Our target is a VOC family protein from Alphaproteobacteria, and here is its sequence: MSTPISEHEPNLEQGPNLEHVNVTVTDPARTAELMNQIFGWKTRWHGPSLQGGYTYHVGTDDSYLALYTPSDPKDVDRNSKQTGNLNHVGVVVADLEAVEAQVKAAGFTPFNHANYKPGRRFYFHDNDNIEFEIVSYS

Our binder is a nanobody of 118 residues, which starts out like this: QVQLVETGGGLVQAGGSLRLSCATSGFTLKDTIAGWYRQAPGKERELVASISYLGSTLYADSVKGRFTISRDNAKNTISLEMNSLKPDDTAVYYCNIFQVKKRAPSNWGQGTQVTVSS

Here is the predicted structure of the unmutated complex.
């Protein structure tokens, strides 16, 4: 399990911040590329995990997803209805329509479009059934 | 001042080719996704192709294999090479750039007309 502070010195003057979420995926390199295509996020680092398997870190300078695939990938459970599983990842964007166009071009299907204060949003599922909520407050 | 200027449109016969160019000025392209969009009369504007700062591309299914997007960050230009054109490609084509980390005003220009005759 990679430690959040291995690549950056934390900014303690701003208090605790959510730096990353680790998500088990079938193909970290492919998910990282999709995040670049859809959100413009960059691969910050990738390499073998100390406990086996492989990891990509993809995001911005301030926060990222750690995308992990185990070295023995039997029984990868992606059931989002189980207590403790990741329900969804929220991403705030400046231009909701532009990002939706990227999502469609990447081969995913936007759903549950909603316009209620304080913003507009839609959702999609990726190849590993990870649900993303894309929101704009513009 | 921030500007996006599209050129290269015109009238072409089906099966022909065009190369569109978008000159960008007045801002830094770091952490951007650049795209070509099109809008036919009575239809919504749609994404045709996009390219990230790192060169990763996406294409609408209707243009895959026929269109190629590229960017030259040193020259601040974004290009769309359009081959095997079909009448359904007739539209006004626009370029635009969105920034991942910051809100920027949408700066849709006048676009460039592409007309494909049968």
């Amino acid at each position: 399990m990679s430690t959040p502070i291995s690549e950056h010195e934390p900014n303690l003057e701003q208090g605790p911040n959510l730096e990353h979420v680790n998500v088990t995926v079938t193909d970290p390199a492919r998910t990282a590329e999709l995040m670049n295509q859809i959100f413009g996020w960059k691969t910050r680092w990738h390499g073998p995990s100390l406990q086996g398997g492989y990891t990509y870190h993809v995001g911005t300078d301030d926060s990222y997803l750690a995308l992990y695939t185990p070295s023995d990938p039997k029984d990868v459970d992606r059931n989002s209805k189980q207590t403790g599983n990741l329900n969804h990842v929220g991403v705030v964007v400046a231009d909701l329509e532009a990002v939706e166009a990227q999502v469609k071009a990447a081969g995913f299907t936007p759903f549950n479009h909603a316009n209620y204060k304080p913003g507009r949003r839609f959702y999609f599922h990726d190849n590993d059934n990870i649900e993303f909520e894309i929101v704009s407050y513009s | 001042q921030v500007q996006l200027v599209e050129t290269g449109g015109g009238l072409v016969q089906a099966g022909g080719s065009l190369r569109l160019s978008c000159a960008t000025s007045g801002f830094t392209l770091k952490d951007t996704i650049a795209g070509w969009y099109r809008q036919a009369p009575g239809k919504e504007r749609e994404l045709v192709a996009s390219i990230s700062y790192l060169g990763s591309t996406l294409y609408a299914d209707s243009v895959k294999g026929r269109f190629t997007i590229s960017r030259d960050n040193a020259k601040n230009t974004i290009s769309l090479e359009m081959n095997s054109l079909k009448p359904d490609d007739t539209a006004v084509y626009y370029c635009n750039i969105f920034q991942v980390k910051k809100r920027a005003p949408s700066n849709w220009g006048q676009g460039t007309q592409v007309t494909v005759s049968s």

I number each chain sequentially, without an antibody numbering scheme. The site to keep in mind spans two helical stretches of the target, E33 to F39 and A98 to A106, along with strand residues V92 and V93 and loop residues G40, K42, D61, A94 and D95. Every structure and binding effect I describe is computed, and none is measured.

Each mutant is made from the best design so far, which I call the reference. The starting nanobody has no reliable placement on the target, so as we begin I can't tell you what its residues touch.

We open in CDR2 with S56T, which adds a methyl group to a serine. Relative to the reference, this swap is likely detrimental to binding. The hydroxyl survives, but the mutant has no dependable pose to show why the methyl should matter.

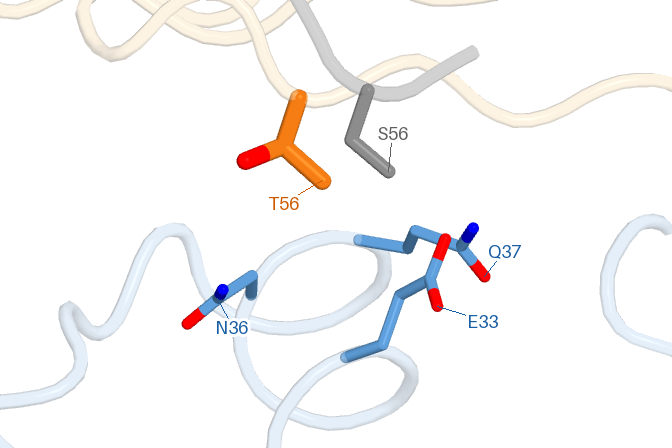
S56T is shown near target E33, N36 and Q37, with the old side chain gray, the new one orange and the target's residues blue. Here and below, any dashes link polar atoms that lie close in one sampled model; a bond that most other predictions lack is treated as absent in the text.

S50L, also in CDR2, trades a small polar side chain for a larger, greasy one. The way I see it, the prediction is a loss for binding. Placement stays uncertain, so I can't separate the added bulk from the missing hydroxyl.

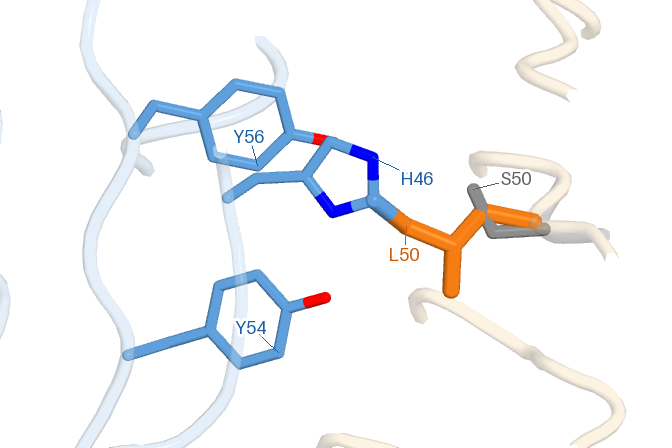
An overlay shows S50L with target H46, Y54 and Y56.

Further along that loop, L58F replaces a leucine with an aromatic residue. Compared with the reference, this binder shows a loss of predicted affinity. Both side chains are hydrophobic, so perhaps size or shape is the issue.

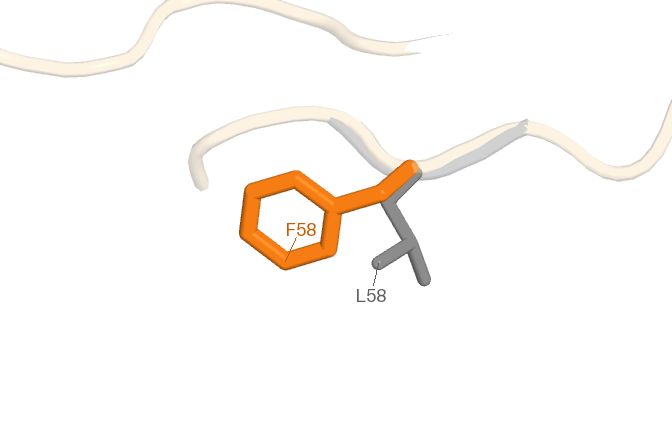
An overlay shows L58F, with no target residue close enough to draw.

Over in CDR3, V100A trims a valine side chain to a single methyl. Against the target, this mutant is predicted to perform worse than the reference. It has less nonpolar surface to offer, though I have no contacts to support that explanation.

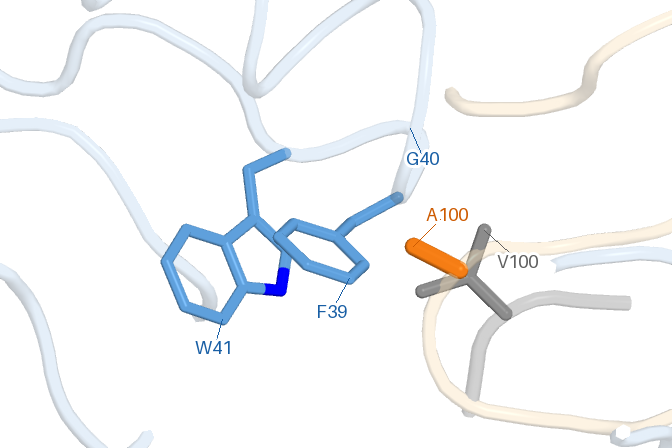
V100A appears beside target F39, G40 and W41.

Back in CDR2, L58N puts a polar amide in place of the leucine. This swap is likely neutral for binding, and we keep the reference. With neither design settled on the target, the tie says little about what this position needs.

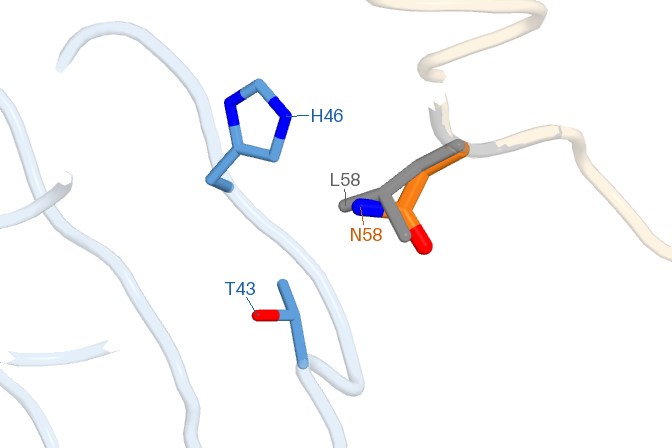
An overlay shows L58N with target T43 and H46.

L54W gives another CDR2 leucine position the largest side chain available. I read the computed result as a loss for binding. The indole may be awkward to accommodate, but no clear pose emerges to check that against.

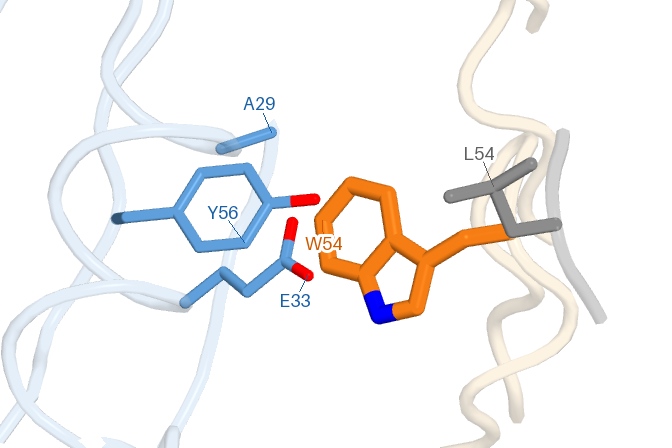
Superimposed binders show L54W near target A29, E33 and Y56.

Now V100S, which makes the CDR3 valine both smaller and polar. Next to the reference, the mutant loses modelled affinity, and its placement remains unclear. Alanine and serine both remove valine's branch, which suggests that this bulk is useful.

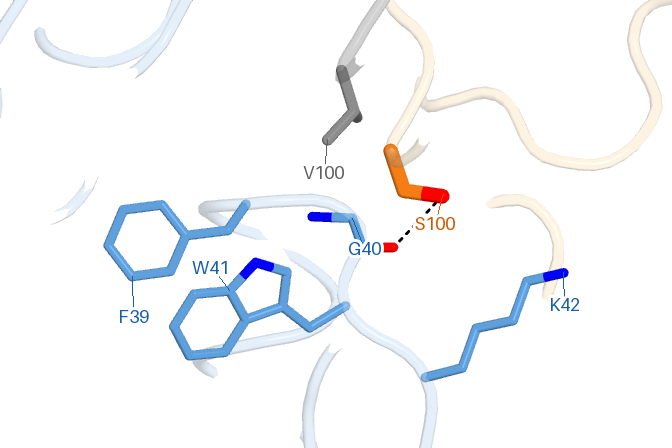
V100S is drawn with target F39, G40, W41 and K42.

In CDR1, I33Y exchanges a compact isoleucine for a phenol ring. This mutant is expected to bind less well than the reference. The ring might be too large, though without a trustworthy pose that is a guess.

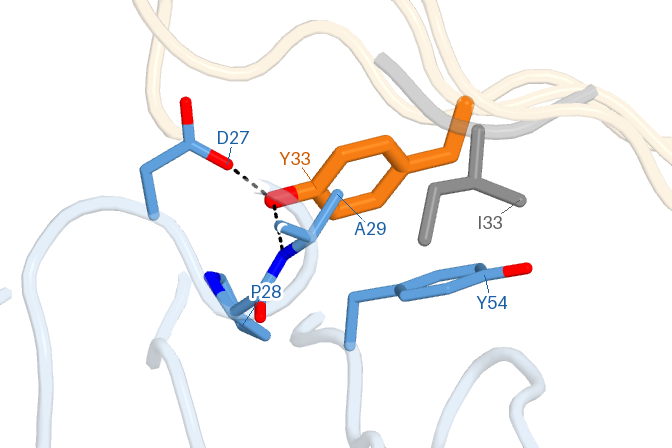
An overlay shows I33Y with target D27, P28, A29 and Y54.

L58I keeps the CDR2 leucine's size and moves its branch toward the backbone. Relative to the reference, it is likely to harm binding. I have no contacts to interpret, but a difference between isomers points toward shape.

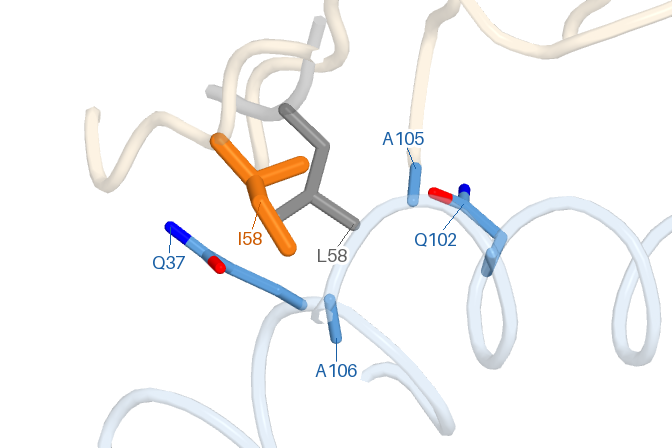
L58I appears with target Q37, Q102, A105 and A106.

S56E brings a longer, negatively charged side chain into CDR2. As I read the prediction, it is a loss, again without a settled pose. Both replacements for S56 are larger than serine, so room may be limited there.

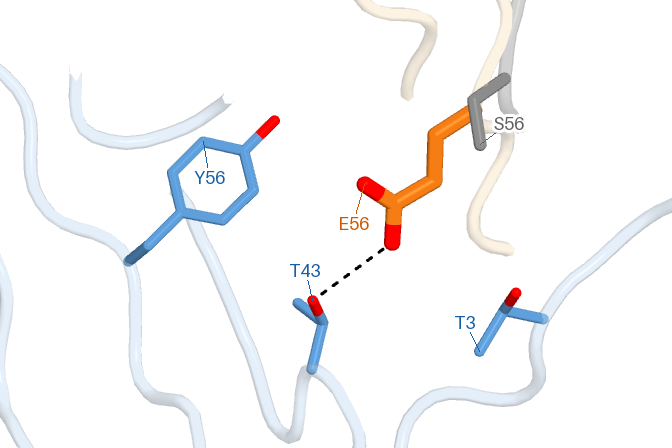
Superimposed binders show S56E near target T3, T43 and Y56.

L54I shifts the branch of the CDR2 leucine at position 54, whose partners are unknown. Compared with the reference, this binder shows a gain in predicted affinity, and it becomes our new reference. The nanobody now takes a well-defined pose, with its I54 resting against target N36. Unlike leucine and tryptophan, isoleucine branches at the beta carbon, and I suspect that this shape fits against N36 or steadies the loop.

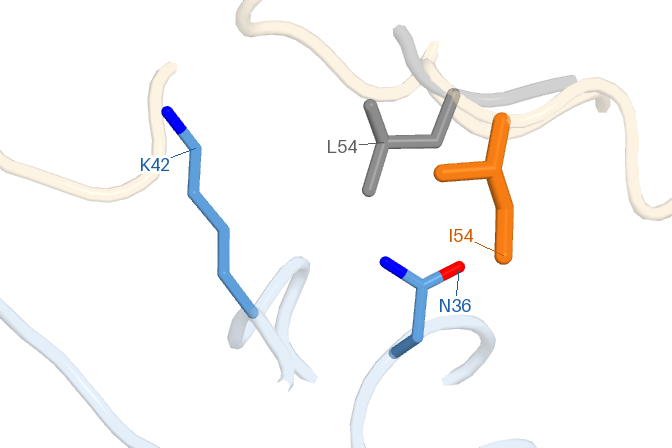
L54I is drawn beside target N36 and K42.

With I54 carried forward, we try I33V. In the reference, this CDR1 isoleucine lies against target G40, and the swap shortens it by one carbon. The way I see it, this is a large predicted loss for binding. The pose becomes uncertain again. Glycine has no side chain to meet the binder halfway, so valine may simply fall short. Taken with the earlier tyrosine, this suggests a narrow size preference.

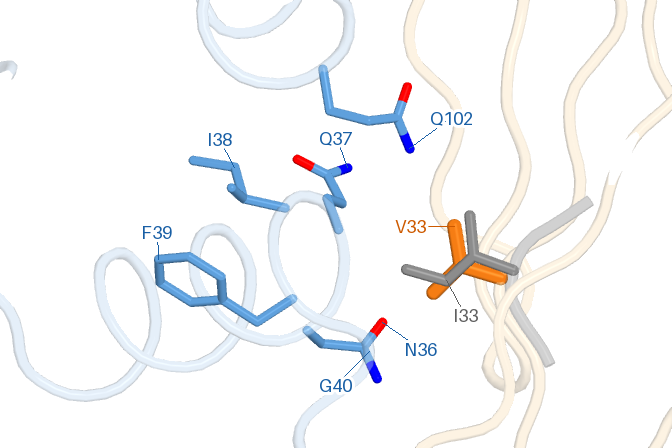
I33V is shown among target N36, Q37, I38, F39, G40 and Q102.

Next is L58Y, at a CDR2 leucine that we can now see nestled against target Q37, A105 and A106, bridging the two helical stretches. Against the target, the mutant is predicted to do far worse than the reference. It can no longer be placed reliably. A long, rigid ring probably fits poorly here, consistent with the phenylalanine result. Isoleucine also loses ground, while asparagine, which branches where leucine does, ties. That hints at shape, although those earlier comparisons lack a clear pose.

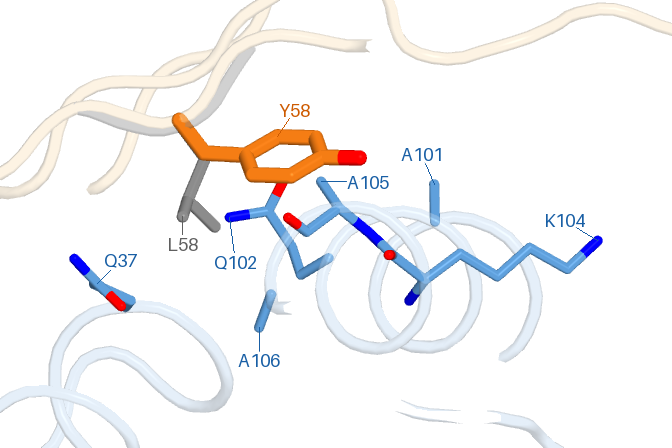
An overlay shows L58Y with target Q37, A101, Q102, K104, A105 and A106.

V100T turns one methyl into a hydroxyl on the CDR3 valine, which sits against target G40. Relative to the reference, it is likely neutral for binding, so valine stays. The threonine contacts both F39 and G40 of the target. It preserves the branched outline that alanine and serine lack, so I infer that shape matters more here than being purely hydrophobic.

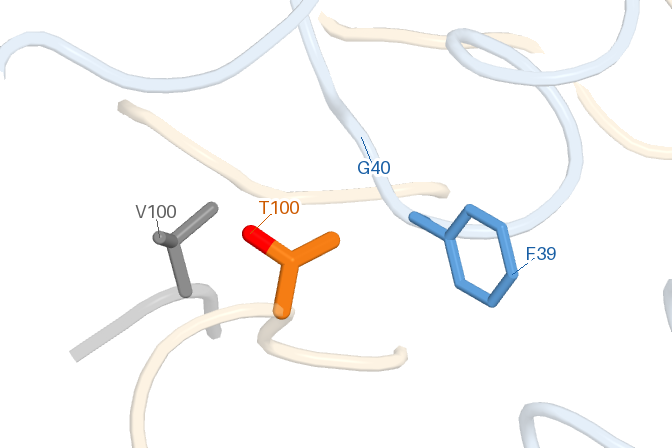
Superimposed binders show V100T beside target F39 and G40.

S52D puts a carboxylate where a CDR2 serine hydrogen bonds to target N36. I read this one as a computed loss for binding. The mutant has no dependable pose. Aspartate is larger, carries a charge that is costly to bury, and can't donate a hydrogen bond as the hydroxyl can. Any of these could be responsible.

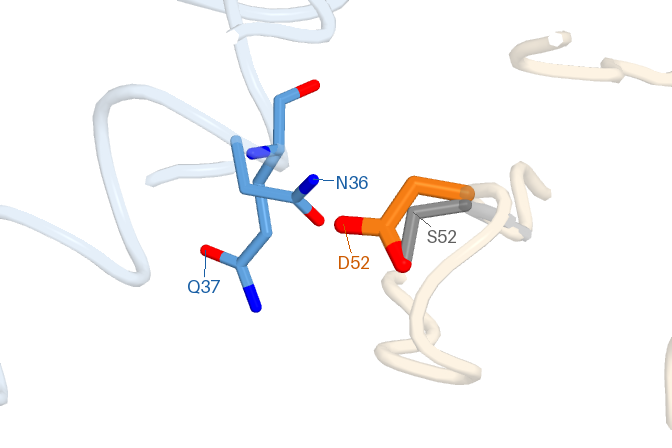
An overlay shows S52D with target N36 and Q37.

F98L replaces a CDR3 phenylalanine, which leans on target Q102, with a smaller aliphatic residue. Compared with the reference, the mutant gains modelled affinity, so we carry it forward along with I54. The binder's L98 now lies against the target's A98, about one helical turn from the old partner. Leucine may settle more easily than a flat ring onto the surface around that small alanine.

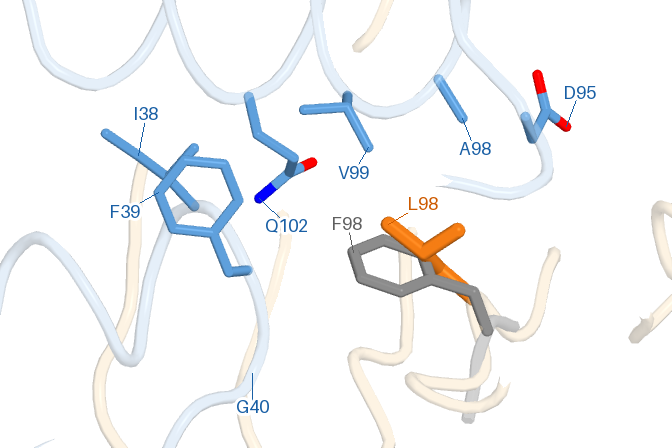
F98L is drawn with target I38, F39, G40, D95, A98, V99 and Q102.

On that new reference, S52T adds a methyl to the serine that hydrogen bonds to target N36. The mutant is predicted to perform on par with the reference, and we keep serine. Threonine retains the hydrogen bond and adds some packing against N36, with no evident benefit. Set beside aspartate, this suggests that a small, neutral hydroxyl is what counts.

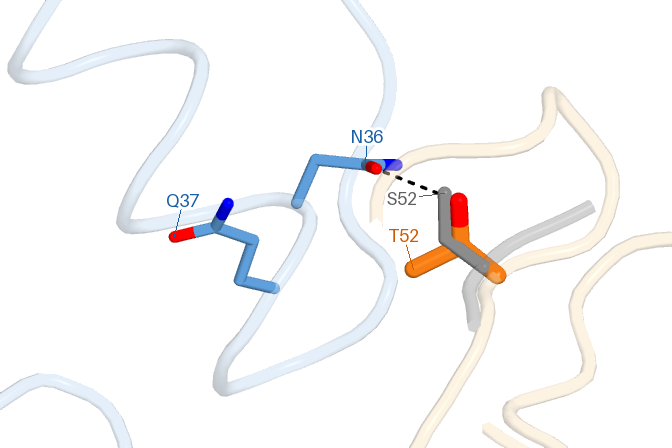
S52T appears next to target N36 and Q37.

P105K exchanges a CDR3 proline, which has no consistent contact with the target, for a flexible, positively charged lysine. Relative to the reference, this swap is likely to be strongly beneficial for binding, and we adopt it. The lysine itself only grazes target A94. The substantial new contacts come from the binder's R103, which now lies against target V92 and V93 and forms a backbone-to-backbone hydrogen bond with A94. My inference is that removing proline's constraint lets CDR3 line up along this stretch of the target. Lysine is the only replacement tried, so I can't say whether its charge also helps.

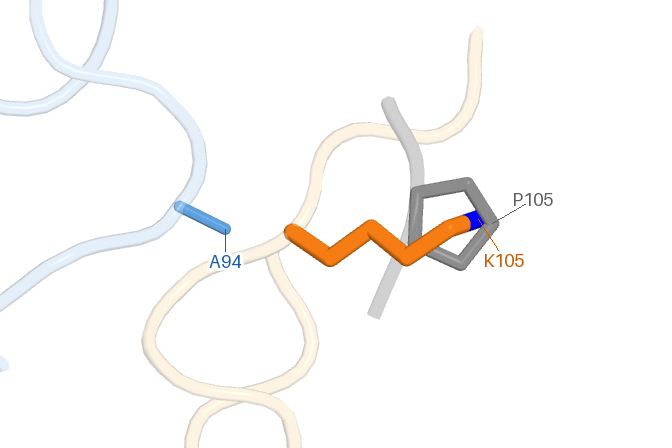
An overlay shows P105K with target A94.

That mutant is the best design overall. It carries L54I, F98L and P105K, has a confidently modelled interface, and is predicted to bind far better than the starting nanobody.

Here is its sequence: QVQLVETGGGLVQAGGSLRLSCATSGFTLKDTIAGWYRQAPGKERELVASISYIGSTLYADSVKGRFTISRDNAKNTISLEMNSLKPDDTAVYYCNILQVKKRAKSNWGQGTQVTVSS

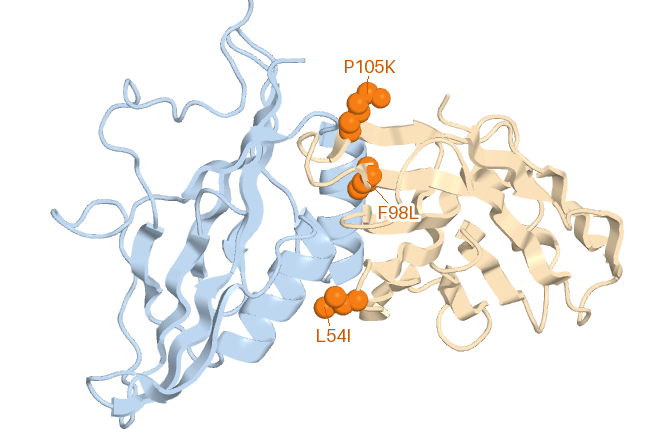
The whole final complex is shown with the target pale blue, the binder pale orange and the side chains changed by L54I, F98L and P105K as orange spheres.

So what does this target want from a binder? In CDR2, the predictions favor small hydroxyl side chains facing the polar residues of the helices. Binder S50 hydrogen bonds to target Q102, S52 to target N36, and S56 to target E33 and Q37, while the backbone of binder T57 also bonds to that Q37. Threonine is tolerated at position 52, but appears unwelcome at 56.

Around those bonds, they favor closely fitted aliphatic residues: binder I33 on target F39 and G40, I54 on target N36, L58 on target Q37, A105 and A106, and L98 on target A98. Binder position 100 suits a beta-branched valine or threonine over target G40.

Further along CDR3, they favor a loop free to pair its backbone with the target's, binder R103 with target A94 and binder A104 with target D95, which also hydrogen bonds to binder S106. Salt bridges join binder D31 to target K42 and binder K101 to target D61, and the framework's Y37 and L47 cover target A101, though no swap tests what these residues contribute.

As for what to avoid, the predictions argue against aromatic rings at binder positions 33, 54, 58 and 98, shorter side chains at 33 and 100, extra bulk at 50 and 56, acidic residues at 52 and 56, and proline at 105. Hold the lessons from the poorly placed early mutants most loosely. The strongest predicted preferences are to keep I33 and L58, and to let CDR3 reach the target from V92 to A94.